The target is a NIPSNAP family protein from Maridesulfovibrio sp.

Target sequence: MVTCYLVYTIDPYKVEEFENYGKMWIPLVNKFGGTHHGYFLPHEGANNKGVALFSFPSLADYEEYREKIKTDPECQKAFEYAEKTRCILSFERSFMKPVLS

Starting minibinder sequence: NSPSLAASRLPKSEREAMVRIMVRLYREHLARGGSLEEALEVLREAARRFARRRGLSEEDAEALVSYALFSIFEERYGR

Modelled complex:
Amino acid sequence: MVTCYLVYTIDPYKVEEFENYGKMWIPLVNKFGGTHHGYFLPHEGANNKGVALFSFPSLADYEEYREKIKTDPECQKAFEYAEKTRCILSFERSFMKPVLS
Amino acid sequence: NSPSLAASRLPKSEREAMVRIMVRLYREHLARGGSLEEALEVLREAARRFARRRGLSEEDAEALVSYALFSIFEERYGR
């Protein structure tokens, strides 16, 4: 089991657009064999950071997901939405070992 | 659900080269002061031209557009 930890730097004037972007991805990750743990928006503290967490059985399964999303029409809509809104300024990925009950 | 570029029998390296050209055309249009909507149409037209030249289906042309948008996202925002 591997967890992808995404930290986004977002436009603080476009938190609603970022929320909409995250709502697209939750079912898309699940569609390709992942388990999405949710998107997390600014609340208290920094006003320009968002977090997403999702898991795959292995890094190999994650890499297969990465290949599939390149040509998926629903994922295309999510990429186009991010491009049109510019709600995301940058992001970083880390792959972590989860401890879950 | 097999509208993948692999199903079109187009070699992976050729798909990637086409996508690189499409992304370059997209970026050049924006750099010349074109609108985002115009640049997206440049991307789609380039995909249609590649598909016509190679005898690819409309589904394969859309997959090229999808791949280009993925690449734009990763290159613009990723670290």

All structures and binding effects described here were predicted by computation, not measured.

Trial 1 made the substitution F70M in the binder's third helix, where Phe70 lay against target Arg66, Ile69, Lys70 and Phe79. The variant scored below the starting design. Methionine left Arg66 and reached target Cys75 and Gln76, and the binder shifted, breaking its Arg44 salt bridge to target Glu80. A flexible chain probably located the helix less well than a rigid ring.

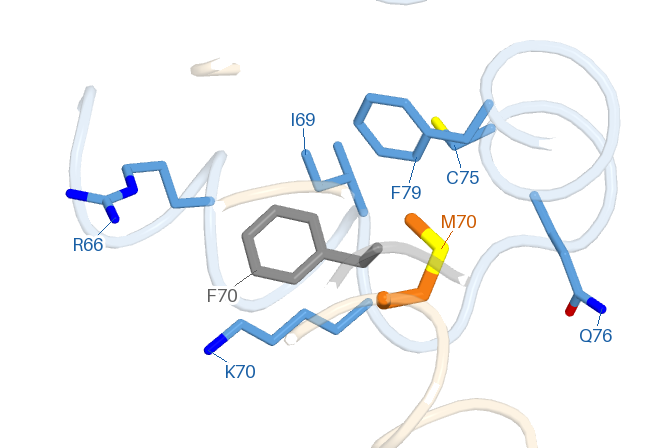
F70M, with the old side chain gray, the new one orange, and target residues including Arg66, Ile69, Lys70 and Phe79 blue. Only one of the repeated predictions is pictured each time, with dashes for its possible hydrogen bonds; some don't hold up in repeat predictions, and the text doesn't count them.

Trial 2 combined L5M/E37Q/E62K. Binder Leu5, in a loop, touched target Thr71, while Glu37 and Glu62 only grazed target Lys84 and Gln76, respectively. The set was expected to reduce affinity. Met5 and Gln37 made no lasting contact and Lys62 remained marginal, which left the cause unclear.

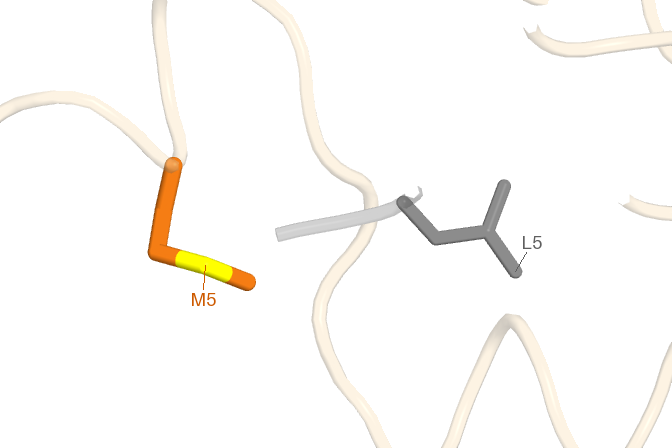
L5M, with the old binder laid onto the new pose and no target residue near enough to draw.

In trial 3, Y26L/A63E/R79Q replaced binder Tyr26, hydrogen-bonded to target Glu83; Ala63, resting on target Thr71; and Arg79, whose backbone bonded to that of target Phe91. This was predicted to be very harmful. No reliable binding arrangement emerged. Losing the tyrosine hydroxyl may have contributed, but the substitutions were not separated.

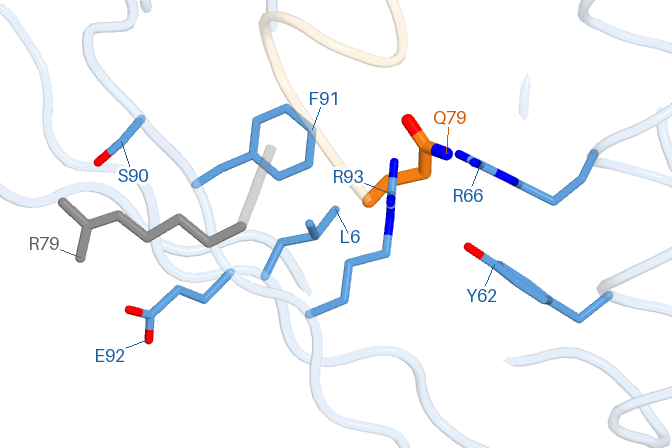
R79Q laid onto the earlier pose, near target Ser90, Phe91, Glu92 and Arg93.

Trial 4 introduced S66E/L69A/R79W. Binder Ser66 hydrogen-bonded to the backbone of target Lys70, Leu69 touched target Gln76, and Arg79 met target Phe91 and Glu92. The variant scored far below the start. It could not be placed with confidence, so no new contacts were available to explain the drop.

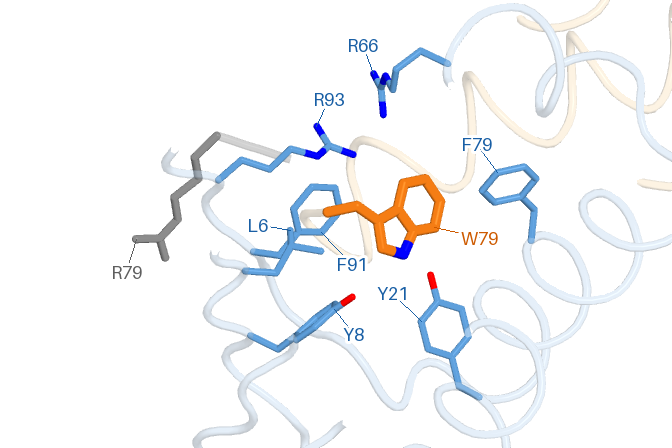
R79W laid onto the earlier pose, with target Tyr21, Phe79, Phe91 and Arg93.

Trial 5, A63D, put a charge where binder Ala63 met target Thr71. It was predicted to be harmful. Aspartate still touched Thr71, but binder Leu5 and Ser66 no longer did. A carboxylate, which is costly to strip of water, probably suited this spot less than a methyl group.

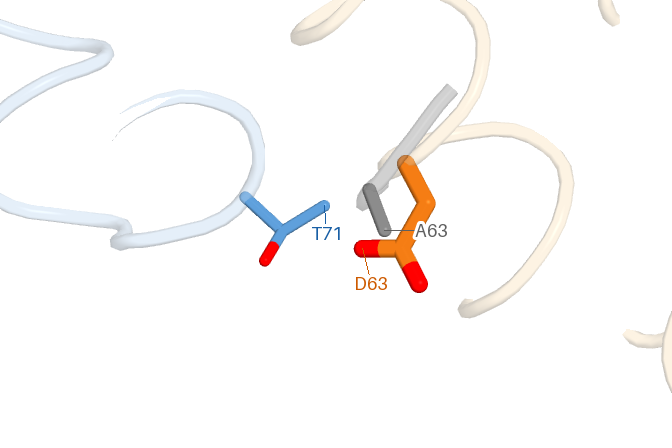
A63D beside target Thr71.

Trial 6 tested S66E alone. Besides bonding to target Lys70, binder Ser66 nestled against target Thr71 and Gln76. The substitution was expected to reduce affinity sharply, and it gave no dependable complex. Negative charge near backbone carbonyls may have been the difficulty, and S66E could have sufficed to cause the drop in trial 4.

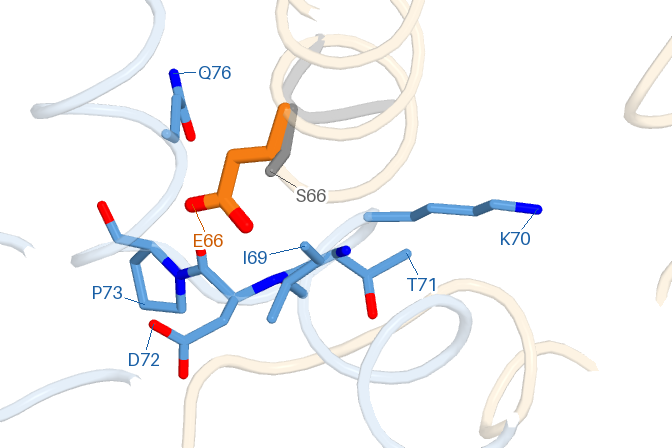
S66E laid onto the earlier pose, among target Lys70, Thr71, Asp72 and Gln76.

Trial 7 brought in L36F/G78E/R79K. Leu36, on the binder's second helix, touched target Glu83 and Lys84; in the binder's tail, Gly78 brushed target Phe91 and Arg79 bonded to its backbone. The variant scored above the start and became the best design so far. Phe36 added contact with target Glu80. Glu78 hydrogen-bonded to target Ser90 and took over the Phe91 backbone bond, while Lys79 came free. The broader ring or the rearranged tail could have supplied the gain, but neither was tested alone.

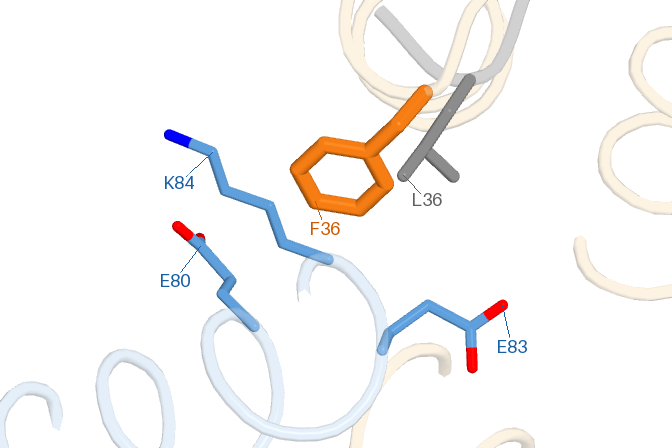
L36F with target Glu80, Glu83 and Lys84.

Working from that design, trial 8 reversed a charge with R44E. Binder Arg44 by then only skimmed target Glu80. The reversal was predicted to be harmful. Glu44 held no stable contact, and repulsion from Glu80 had plausibly replaced a loose attraction.

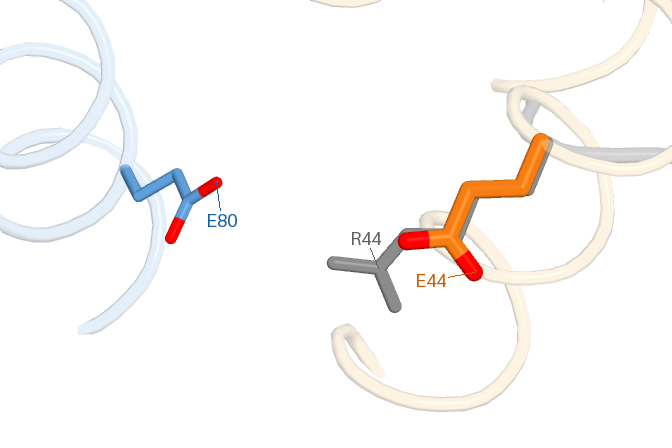
R44E and target Glu80.

Trial 9, S66P, replaced the binder serine that bonded to target Lys70. It scored far below the best design so far, with no trustworthy placement. Proline lacks both the hydroxyl and a backbone amide hydrogen, so it may have distorted the third helix as well as removing a polar contact.

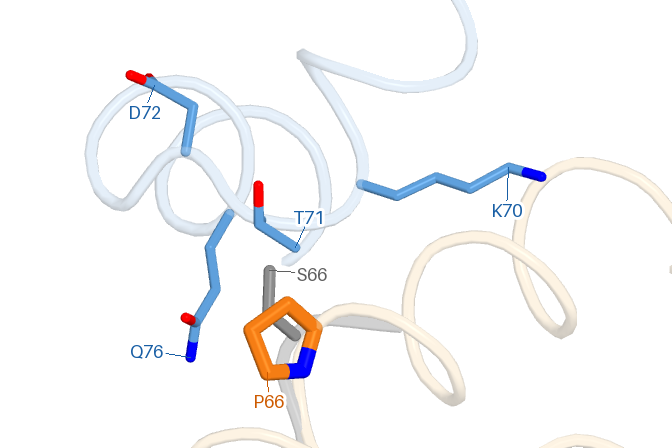
S66P with target Lys70, Thr71, Asp72 and Gln76.

Trial 10 changed three binder aromatics through Y67D/F70W/Y77V. Tyr67 lay on target Lys70, Phe70 on the patch around target Ile69 and Phe79, and Tyr77 on target Phe91 and Arg93. The combination was expected to reduce affinity greatly, and its binding geometry was unresolved. Removing two rings and enlarging another probably spoiled the fit along the helix.

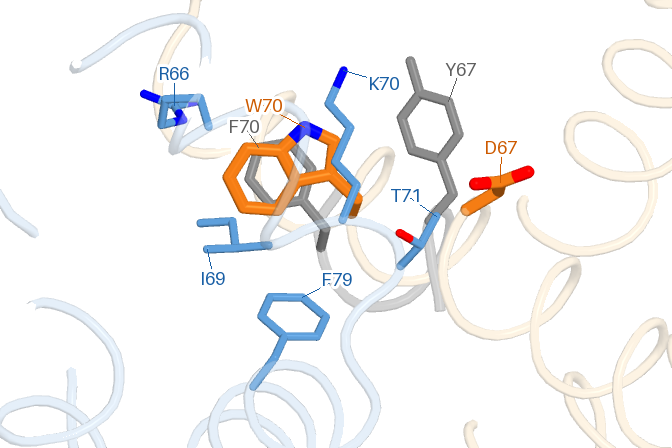
F70W and Y67D with target Arg66, Ile69, Lys70, Thr71 and Phe79.

In trial 11, L40K/S66P/F70Y altered binder Leu40, at the fringe of target Glu80, along with Ser66 and Phe70, both touching target Lys70. This was predicted to be very harmful and yielded no reliable complex. Proline alone had done likewise, so little could be learned about the other two substitutions.

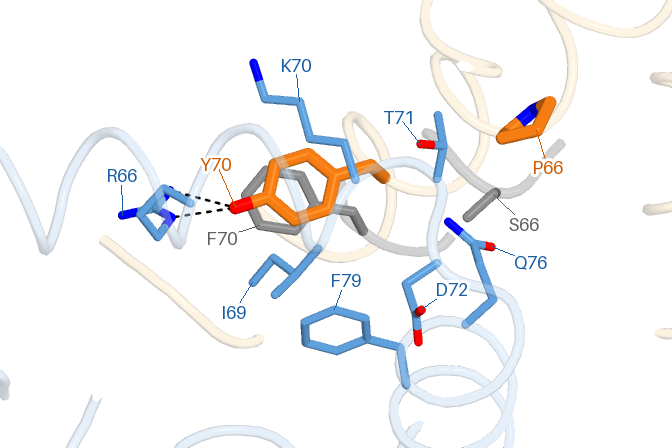
F70Y and S66P with target Arg66, Lys70, Gln76 and Phe79.

Trial 12 made S66D, at the binder serine beside target Lys70, Thr71 and Gln76. The variant scored far below the best design so far and could not be positioned reliably. Since aspartate fared like the longer glutamate, charge seemed a likelier cause than length, perhaps because target Asp72 lay nearby.

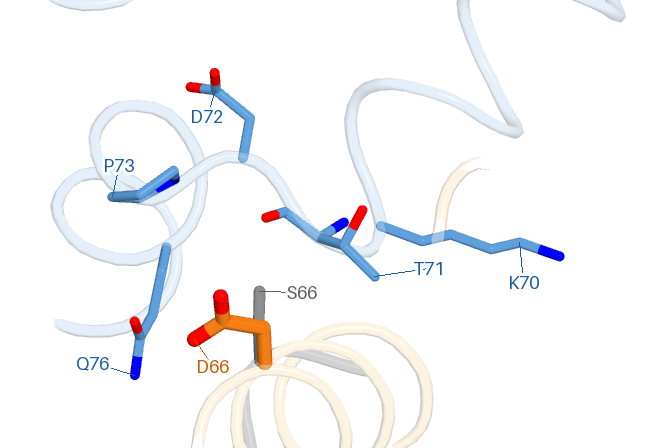
S66D with target Lys70, Thr71, Asp72, Pro73 and Gln76.

Trial 13 applied Y26K/L69M/R76M. Binder Tyr26 and Arg76 held target Glu83 by a hydrogen bond and a salt bridge, respectively, and Leu69 touched target Gln76 and Glu80. A large reduction in affinity was expected. The arrangement of the complex was uncertain, but removing both polar partners of Glu83 was a plausible cause.

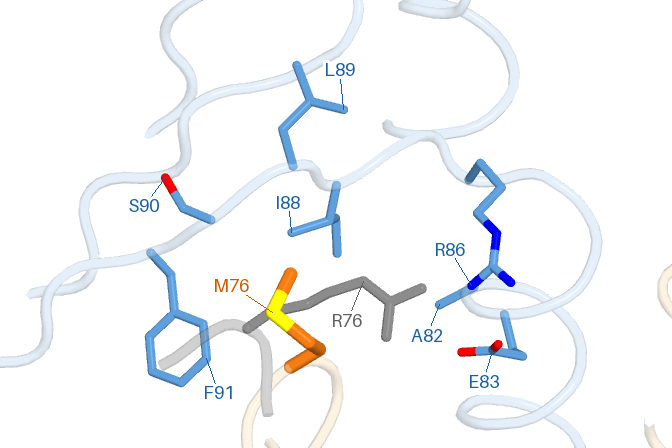
R76M with target Glu83, Arg86, Ile88 and Phe91.

Trial 14, S66W, put a bulky ring in place of the binder serine bonded to target Lys70. It was predicted to be harmful, though less so than the acids or proline. Tryptophan lay against target Thr71, Pro73 and Gln76, but the serine's hydrogen bond was gone, as was the backbone bond from binder Tyr67 to Lys70. Apparently the site could accommodate bulk at a price.

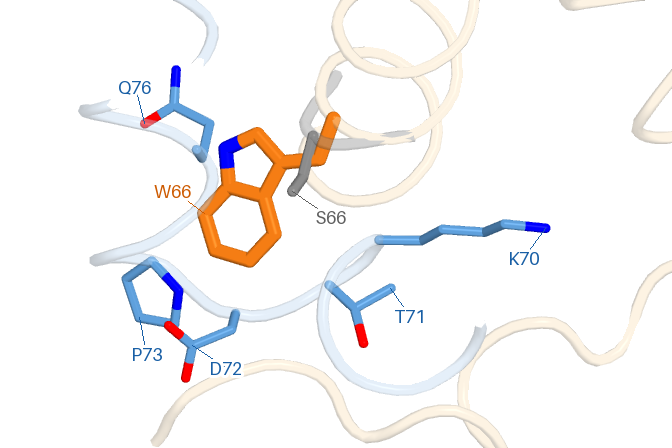
S66W with target Lys70, Thr71, Pro73 and Gln76.

Trial 15 joined S66P/Y67E/E78G. Binder Ser66 and Tyr67 both bonded to target Lys70, and Glu78 to target Ser90 and Phe91. The variant scored far below the best design so far. The binder moved: Pro66 touched only target Thr71, Glu67 had no steady partner, and the Gly78 backbone bonded to target Arg93. Proline may again have been enough to explain the result.

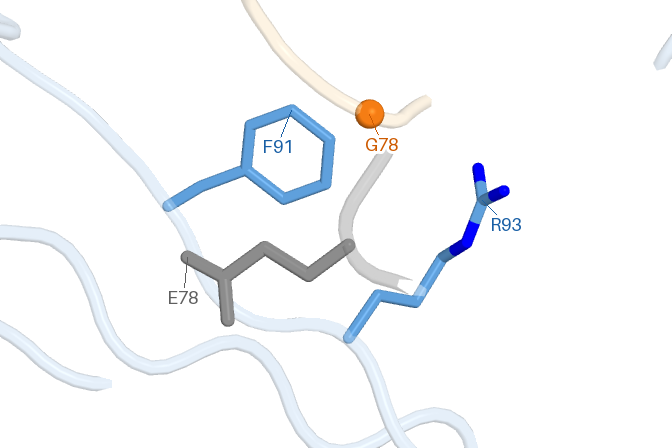
E78G with target Phe91 and Arg93, the old binder laid onto the new pose.

Trial 16 tested L69M alone, where binder Leu69 touched target Gln76 and Glu80. It was expected to enhance affinity and was carried forward. Methionine kept both contacts and added target Phe79 and Glu83, probably because its unbranched chain could reach farther along the target helix. Binder Ser66 switched its hydrogen bond to Gln76, and Tyr77 gained one to the backbone of target Ile88. The drop in trial 13 thus pointed to the other substitutions made there.

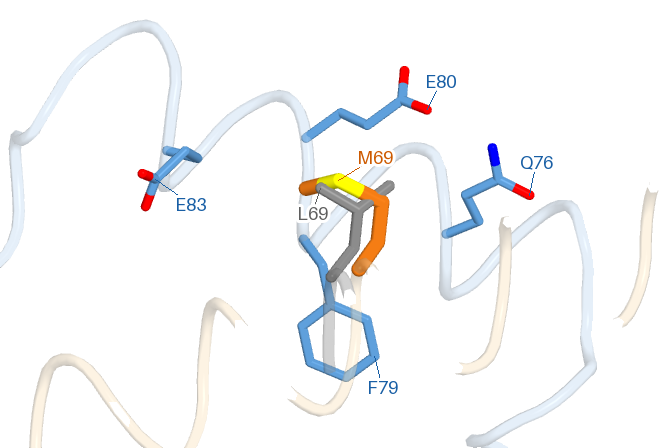
L69M with target Gln76, Phe79, Glu80 and Glu83.

Trial 17 made F36D/R76T/Y77L. Binder Phe36 covered target Glu80, Glu83 and Lys84, Arg76 paired with Glu83, and Tyr77 lay along target Ile88 to Phe91. The set scored below the best design so far. Asp36 formed a salt bridge with target Arg86 but sat near the like-charged Glu83, Thr76 lost touch with the target, and Leu77 retained the tyrosine's packing partners. The losses around Glu83 may have outweighed the new bridge.

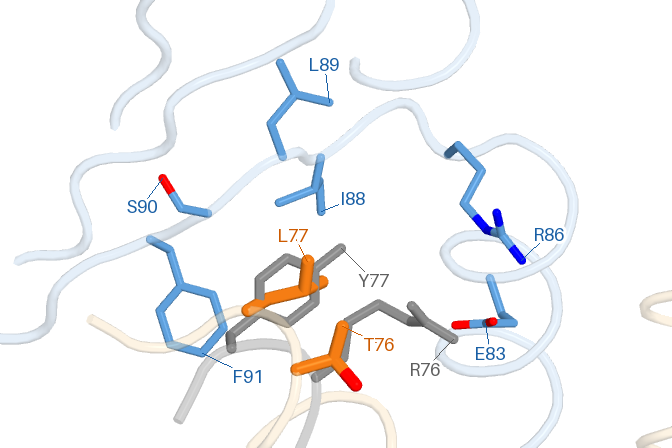
Y77L and R76T with target Glu83, Arg86 and Ile88 to Phe91.

Trial 18 isolated Y26K in the binder's first helix, where Tyr26 both leaned on and hydrogen-bonded to target Glu83. It was predicted to be very harmful, and no credible complex formed. Although lysine could in principle pair with glutamate, charge apparently could not replace the ring and its positioned hydroxyl.

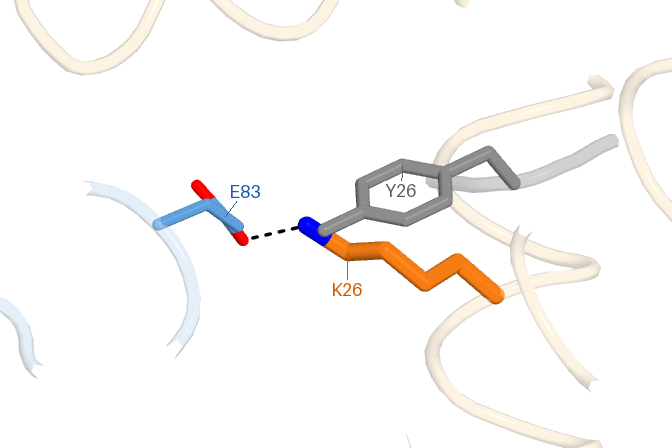
Y26K and target Glu83.

The best design overall came from trial 16. It carried L36F/L69M/G78E/R79K and scored far above the start, with a confidently predicted interface.

Final sequence: NSPSLAASRLPKSEREAMVRIMVRLYREHLARGGSFEEALEVLREAARRFARRRGLSEEDAEALVSYAMFSIFEERYEK

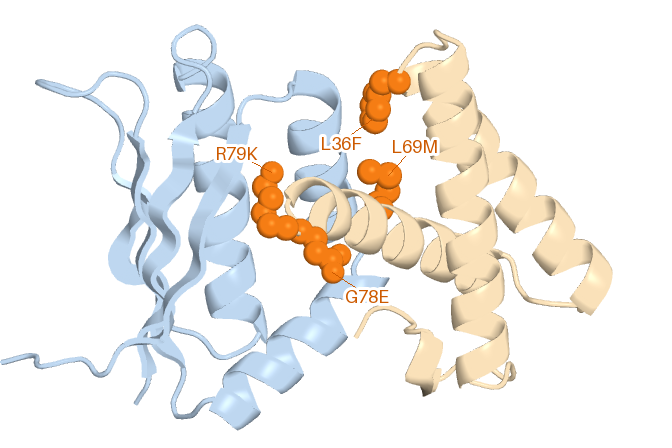
The final complex, with the target pale blue, the binder pale orange, and side chains that differ from the start as orange spheres.

For this target, the predictions favored a binder whose third helix presented a hydrophobic face: aromatic Phe70 against target Ile69 and Phe79, Phe73 against target Tyr21, Phe79, Ala82 and Phe91, Tyr77 along target Ile88 to Phe91, and flexible Met69 spanning target Gln76 to Glu83. Single substitutions supported the choices at positions 69 and 70, while the others rested mainly on modelled contacts. Small, uncharged residues were preferred at binder positions 63 and 66, beside target Thr71.

Around that face, the favored design met target Glu83 with Tyr26 and Arg76, target Glu80 with Arg44, and target Arg66 and Arg93 with Glu74. Binder Phe36 added packing, though its benefit was never separated from the tail substitutions. The predictions argued against acids at binder positions 44, 63 and 66, proline or tryptophan at 66, methionine at 70, and lysine in place of Tyr26.